Substitutions in a nanobody against ribosomal protein L27

The target is 60S ribosomal protein L27.

Target sequence: MGKFMKPGKVVLVLAGRYSGRKAVIVKNIDDGTSDRPYSHALVAGIDRYPRKVTAAMGKKKIAKRSKIKSFVKVYNYNHLMPTRYSVDIPLDKTVVNKDVFRDPALNRQARREAKVKFEERYKTGKNKWFFQKLRF

Starting nanobody sequence: QVQLQESGGGLVQAGGSLRLSCAASGSISSLNYVGWYRQAPGKQRELVAHSFEGEEPEYADSVKGRFTISRDNAKNTVYLQMNSLKPEDTAVYYCNAIDLRNGPNFKRYWGQGTQVTVSS

All structures and binding changes described here are computer predictions for each variant, not measurements.

The first candidate carries H50W, which is predicted to underperform the starting design in binding the target. In CDR2, H50 rests against target F4 and P82. Tryptophan keeps both and adds target T83, so the contacts do not explain the loss. H50 stays.

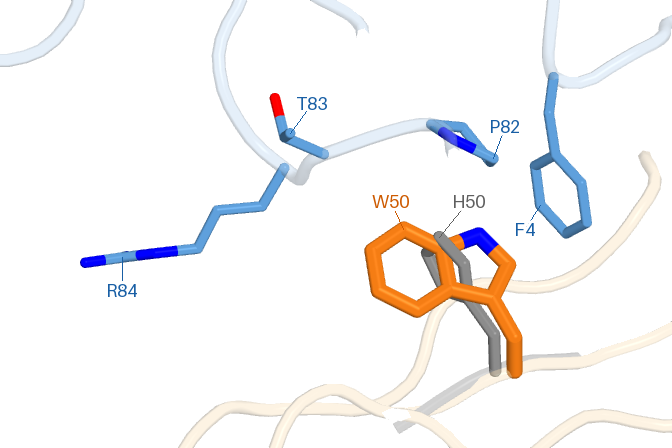
H50W, with the old side chain gray, the new one orange, and target F4, P82, T83 and R84 blue. Throughout, dashed lines are the polar contacts of just the one model drawn; some don't hold up in repeat predictions, and the text doesn't count them.

In models of the complex, the R108I variant binds far less favorably than the starting design. R108, in CDR3, hydrogen-bonds to the backbone of target N78 and L80. Isoleucine's side chain cannot donate such bonds, a plausible cause, though the variant cannot be placed reliably on the target.

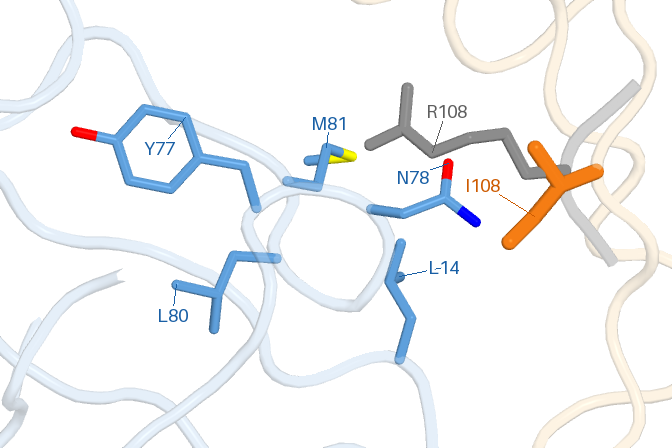
R108I laid onto the earlier pose, near target N78 and L80.

With Y33W installed, the nanobody is expected to be a superior binder. In CDR1, Y33 lies against target M81. Tryptophan keeps that contact, extends to target P82 and hydrogen-bonds to its backbone, suggesting that a broad ring with an NH donor suits this spot. This candidate becomes the working design.

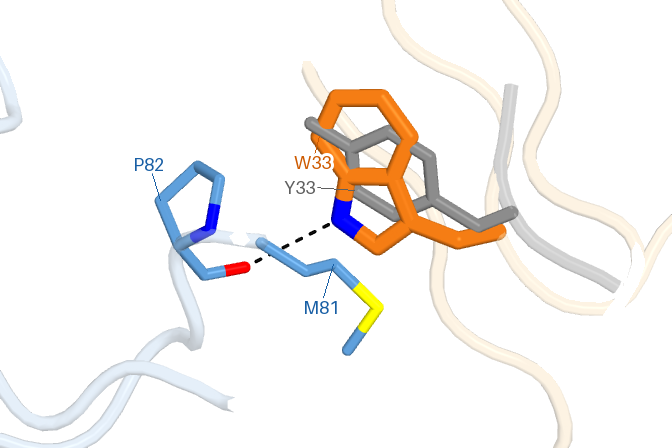
Y33W beside target M81 and P82.

Next is the binder carrying L100Y, which is predicted to fall far short of the working design. L100, in CDR3, nestles against target L12 and F136. Tyrosine may be too bulky for this nonpolar site, although no dependable pose emerges to confirm it.

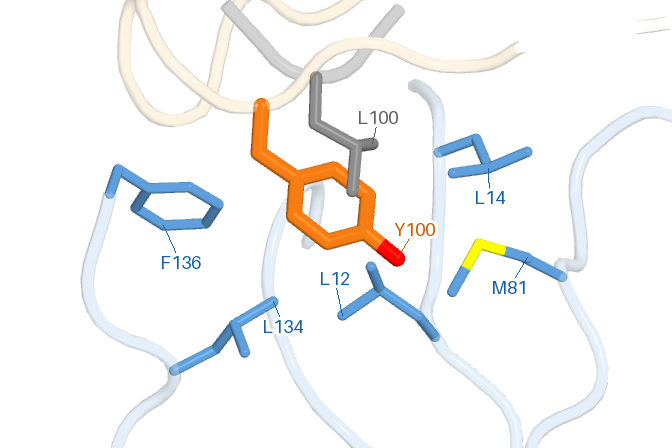
L100Y near target L12, M81 and F136.

In the modelled complex, the W33F variant binds much less favorably than the working design. Phenylalanine retains target M81 but loses both the packing and the hydrogen bond at P82, while binder E55 lets go of target Y85. An aromatic ring alone appears insufficient, and W33 stays.

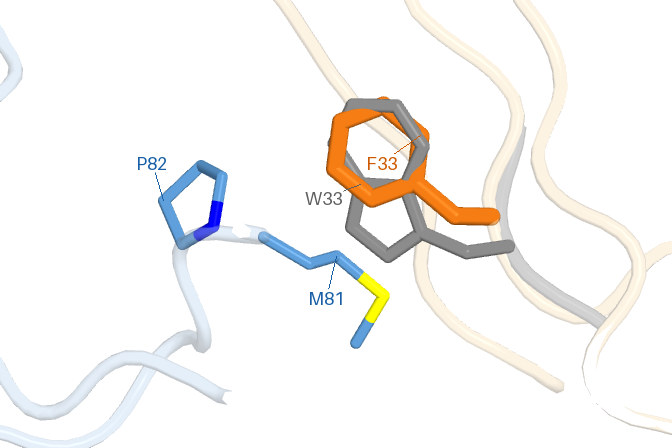
W33F beside target M81 and P82.

With F106V installed, the nanobody is expected to be a far inferior binder. F106, in CDR3, covers target L14 and G20 and shares a backbone hydrogen bond with L14. Valine may be too short to hold the loop there, but its placement is uncertain.

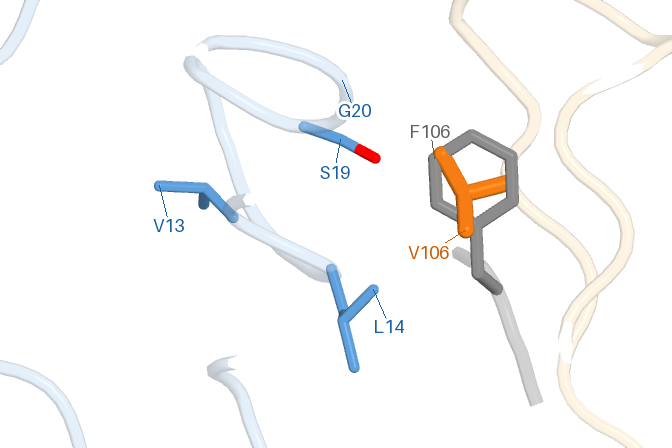
F106V near target L14 and G20.

Another candidate carries F52K, F106L and R108W, and is predicted to underperform the working design by a wide margin. The substitutions put a charge where CDR2 meets target M81, shrink the side chain on target L14, and remove the arginine bonded to target N78 and L80. With three changes and no trustworthy pose, none can be singled out.

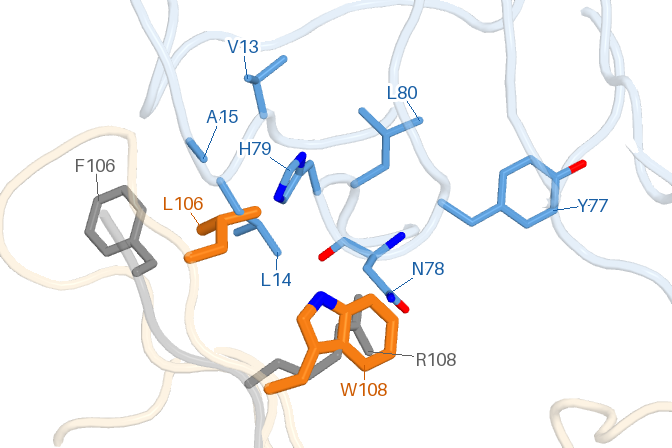
R108W and F106L laid onto the earlier pose, near target L14, N78 and L80.

In the computed complex, the variant with G103L, F106I and R108Q binds more favorably than the working design. Leucine reaches target L134, where glycine had no stable contact. Isoleucine still leans on target L14, without the G20 contact or backbone bond, and glutamine keeps the hydrogen bond to target N78 but not L80. Elsewhere, binder N32 and F52 gain target F136 and W129, respectively. The added packing may outweigh the losses, though no substitution earns the credit alone. All three enter the working design.

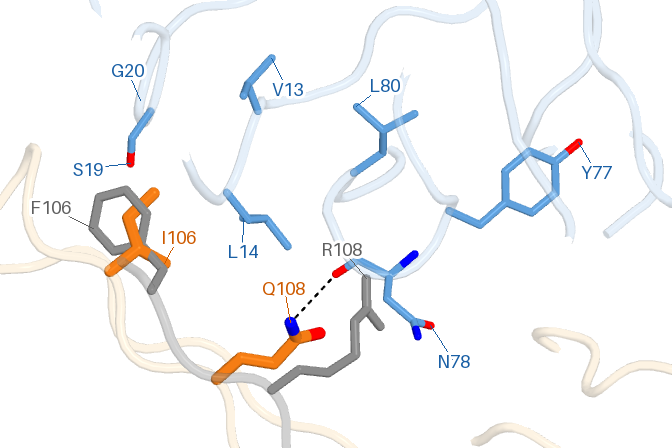
F106I and R108Q near target L14, G20 and N78.

With I98T installed, the nanobody is predicted to be a much poorer binder. I98, in CDR3, spans target L14 and M81, whereas the smaller, polar threonine reaches only M81. Binder W33 also loses its hold on target P82, so nonpolar bulk here may support neighboring contacts.

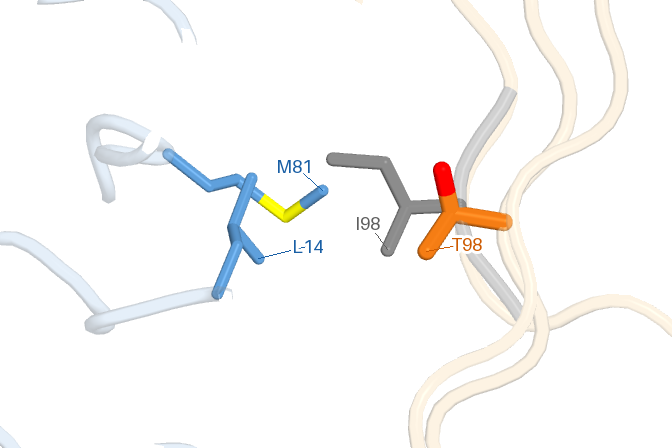
I98T beside target L14 and M81.

The binder carrying I28L is predicted to underperform the working design. Neither side chain at this CDR1 position makes lasting contact with the target, yet binder Y37 and L47 lose target M1, and binder H50 loses target T83. The effect is presumably indirect, perhaps through loop shape.

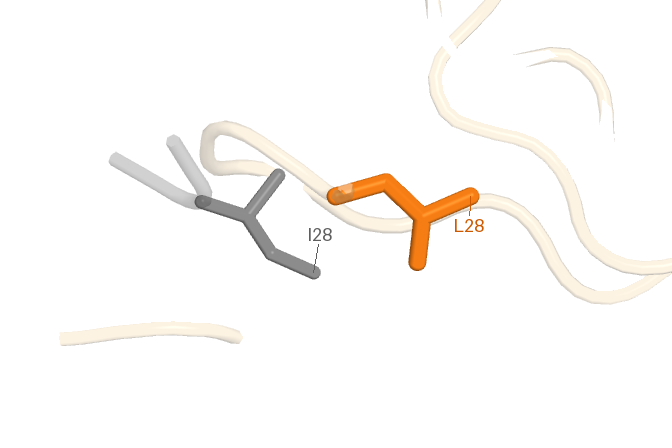
I28L, with the old binder laid onto the new pose and no target residue close enough to draw.

When modelled with the target, the variant with F52Y, E53Y and L103V binds far less favorably than the working design. F52 touches target M81, W129 and F136, but tyrosine keeps only M81. Position 53 loses its faint contact with F136, and position 103 shifts from target L134 to F136. Binder W33 also loses its hydrogen bond. A hydroxyl at 52 may suit this nonpolar patch poorly, but its effect is not isolated.

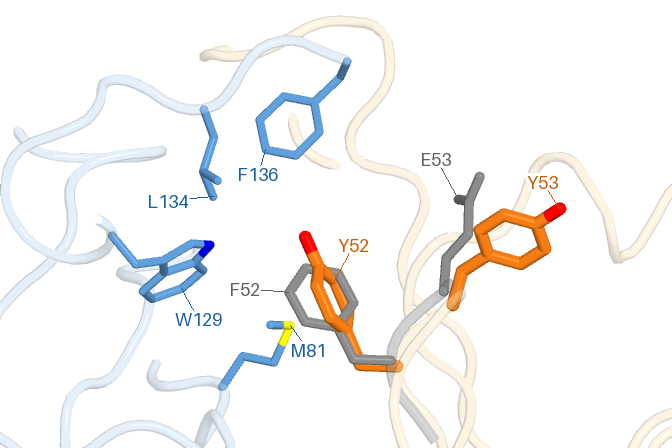
F52Y and E53Y near target M81, W129, L134 and F136.

With S30R, F52L and E58D installed, the nanobody is expected to be a roughly equivalent binder. Position 30 makes no stable contact either way, and leucine preserves all three partners of F52. Aspartate keeps the salt bridge to target K9 and the contact with R84, and adds F4. Gains and losses elsewhere seem to balance, and the working design is unchanged.

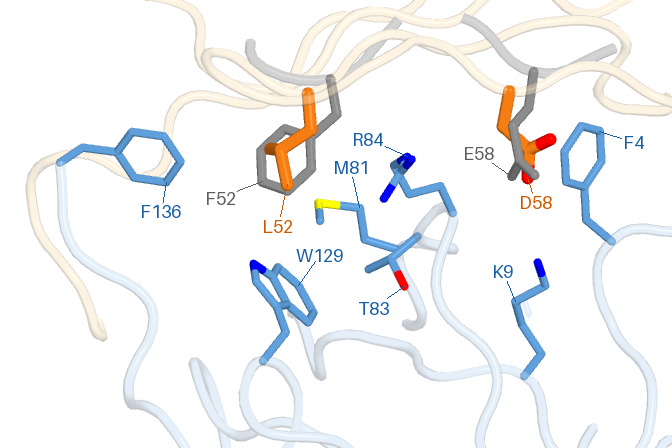
E58D and F52L near target K9, R84, W129 and F136.

The candidate carrying L100F is predicted to trail far behind the working design. Leucine now sits among target L12, M81 and F136, while phenylalanine yields no reliable placement. Since tyrosine fares similarly, the ring's size or shape is a likelier problem than the hydroxyl.

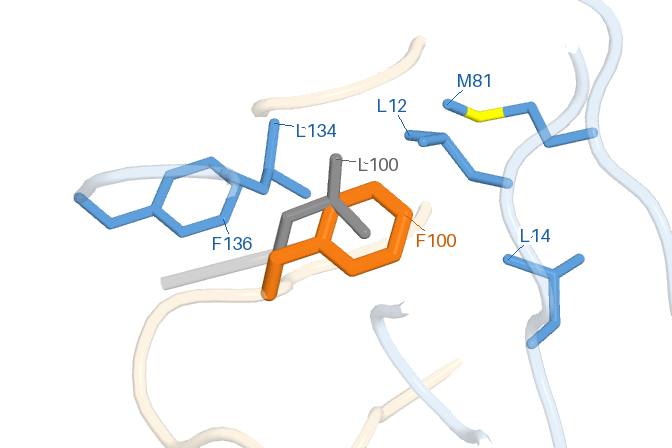
L100F near target L12, M81 and F136.

In models of the complex, the variant with N32M, E58S and P104L binds less favorably than the working design. Position 32 leaves target F136, and position 104 loses its packing and backbone hydrogen bond with target S19. Uncharged serine trades the target K9 salt bridge and R84 contact for a contact with F4. Any of these losses could contribute.

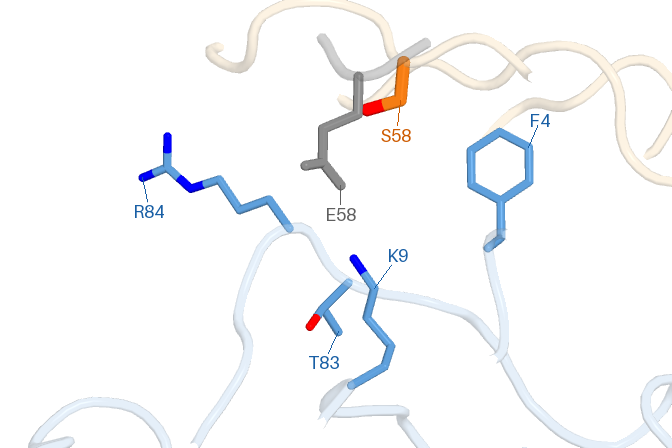
E58S near target F4, K9 and R84.

With N32L, E56D and I98V installed, the nanobody is predicted to be a far weaker binder. Position 32 still meets target F136, but the shorter D56 loses a glancing contact with target R84, and V98 only grazes target L14 and M81. Binder W33 again loses its hydrogen bond. The resemblance to I98T suggests a role for position 98 without proving it.

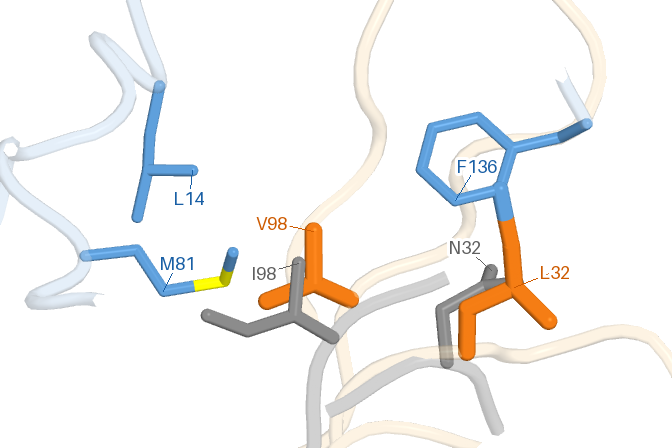
I98V and N32L near target L14, M81 and F136.

The binder carrying Y59G is expected to perform far below the working design. The backbone of Y59, in CDR2, hydrogen-bonds to target K3, whereas glycine merely brushes target F4. Binder W33 and H50 also lose target P82 and T83, respectively. Glycine's flexibility may unsettle this part of the interface.

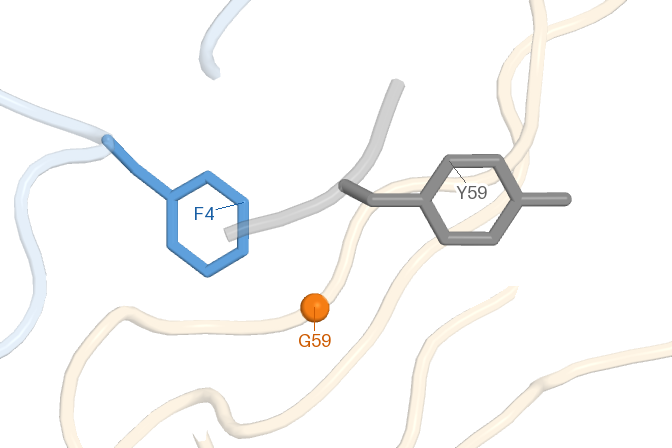
Y59G near target F4.

In the computed complex, the variant with F52L, E58D and P104R binds more favorably than the working design. L52 keeps target W129 and F136 but leaves M81, while D58 keeps target K9 and R84 and adds F4. R104 only skims target S19, whose hydrogen bond passes from the backbone of binder P104 to that of L103. Binder E55 and E56 gain hydrogen bonds to target W129 and R84, respectively. F52L and E58D are about neutral alongside S30R, so P104R may make the difference by letting CDR3 resettle, although it is never tested alone. All three are kept.

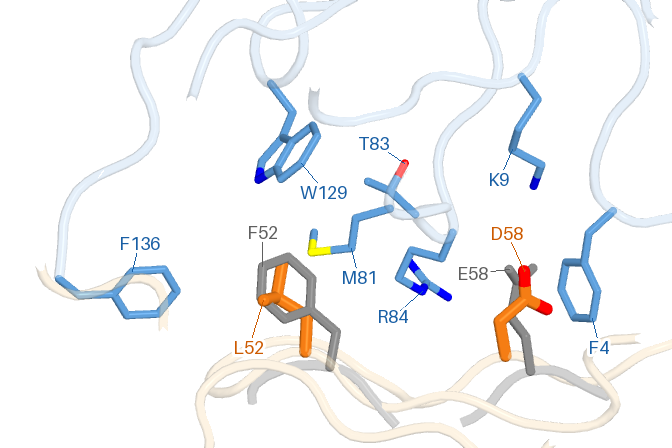
E58D and F52L near target F4, K9, W129 and F136.

This candidate is the best overall and is predicted to bind far better than the start. It combines Y33W, F52L, E58D, G103L, P104R, F106I and R108Q.

Final sequence: QVQLQESGGGLVQAGGSLRLSCAASGSISSLNWVGWYRQAPGKQRELVAHSLEGEEPDYADSVKGRFTISRDNAKNTVYLQMNSLKPEDTAVYYCNAIDLRNLRNIKQYWGQGTQVTVSS

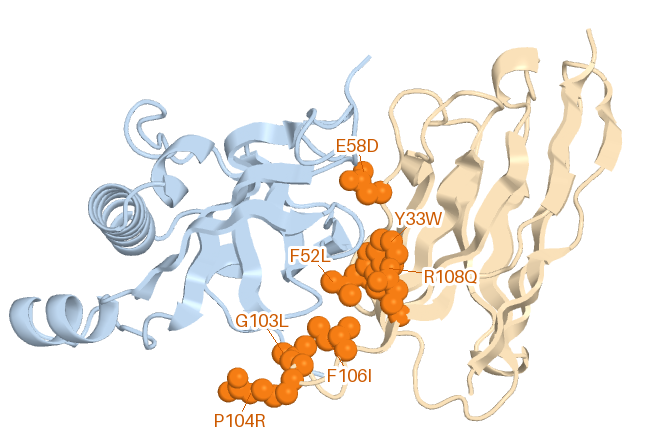
The final complex, with the target pale blue, the binder pale orange and the side chains that differ from the start as orange spheres.

The predictions favor a binder that covers the target's nonpolar surface with closely fitted aliphatic side chains: I98 on target L14 and M81, L100 among target L12, M81 and F136, and I106 on target L14. Leucines at binder 52 and 103 extend that cover to target W129 and L134, though they, like I106, arrive only in combinations. The clearest single gain is tryptophan at 33, which both packs against target P82 and hydrogen-bonds to it.

Around this core, the predictions favor an acidic residue at binder 58 facing target K9 and a polar donor at 108 for the backbone of target N78, with binder I28, H50 and Y59 left in place. They disfavor aromatic rings at 100, smaller side chains at 98, phenylalanine at 33, valine at 106 and isoleucine at 108.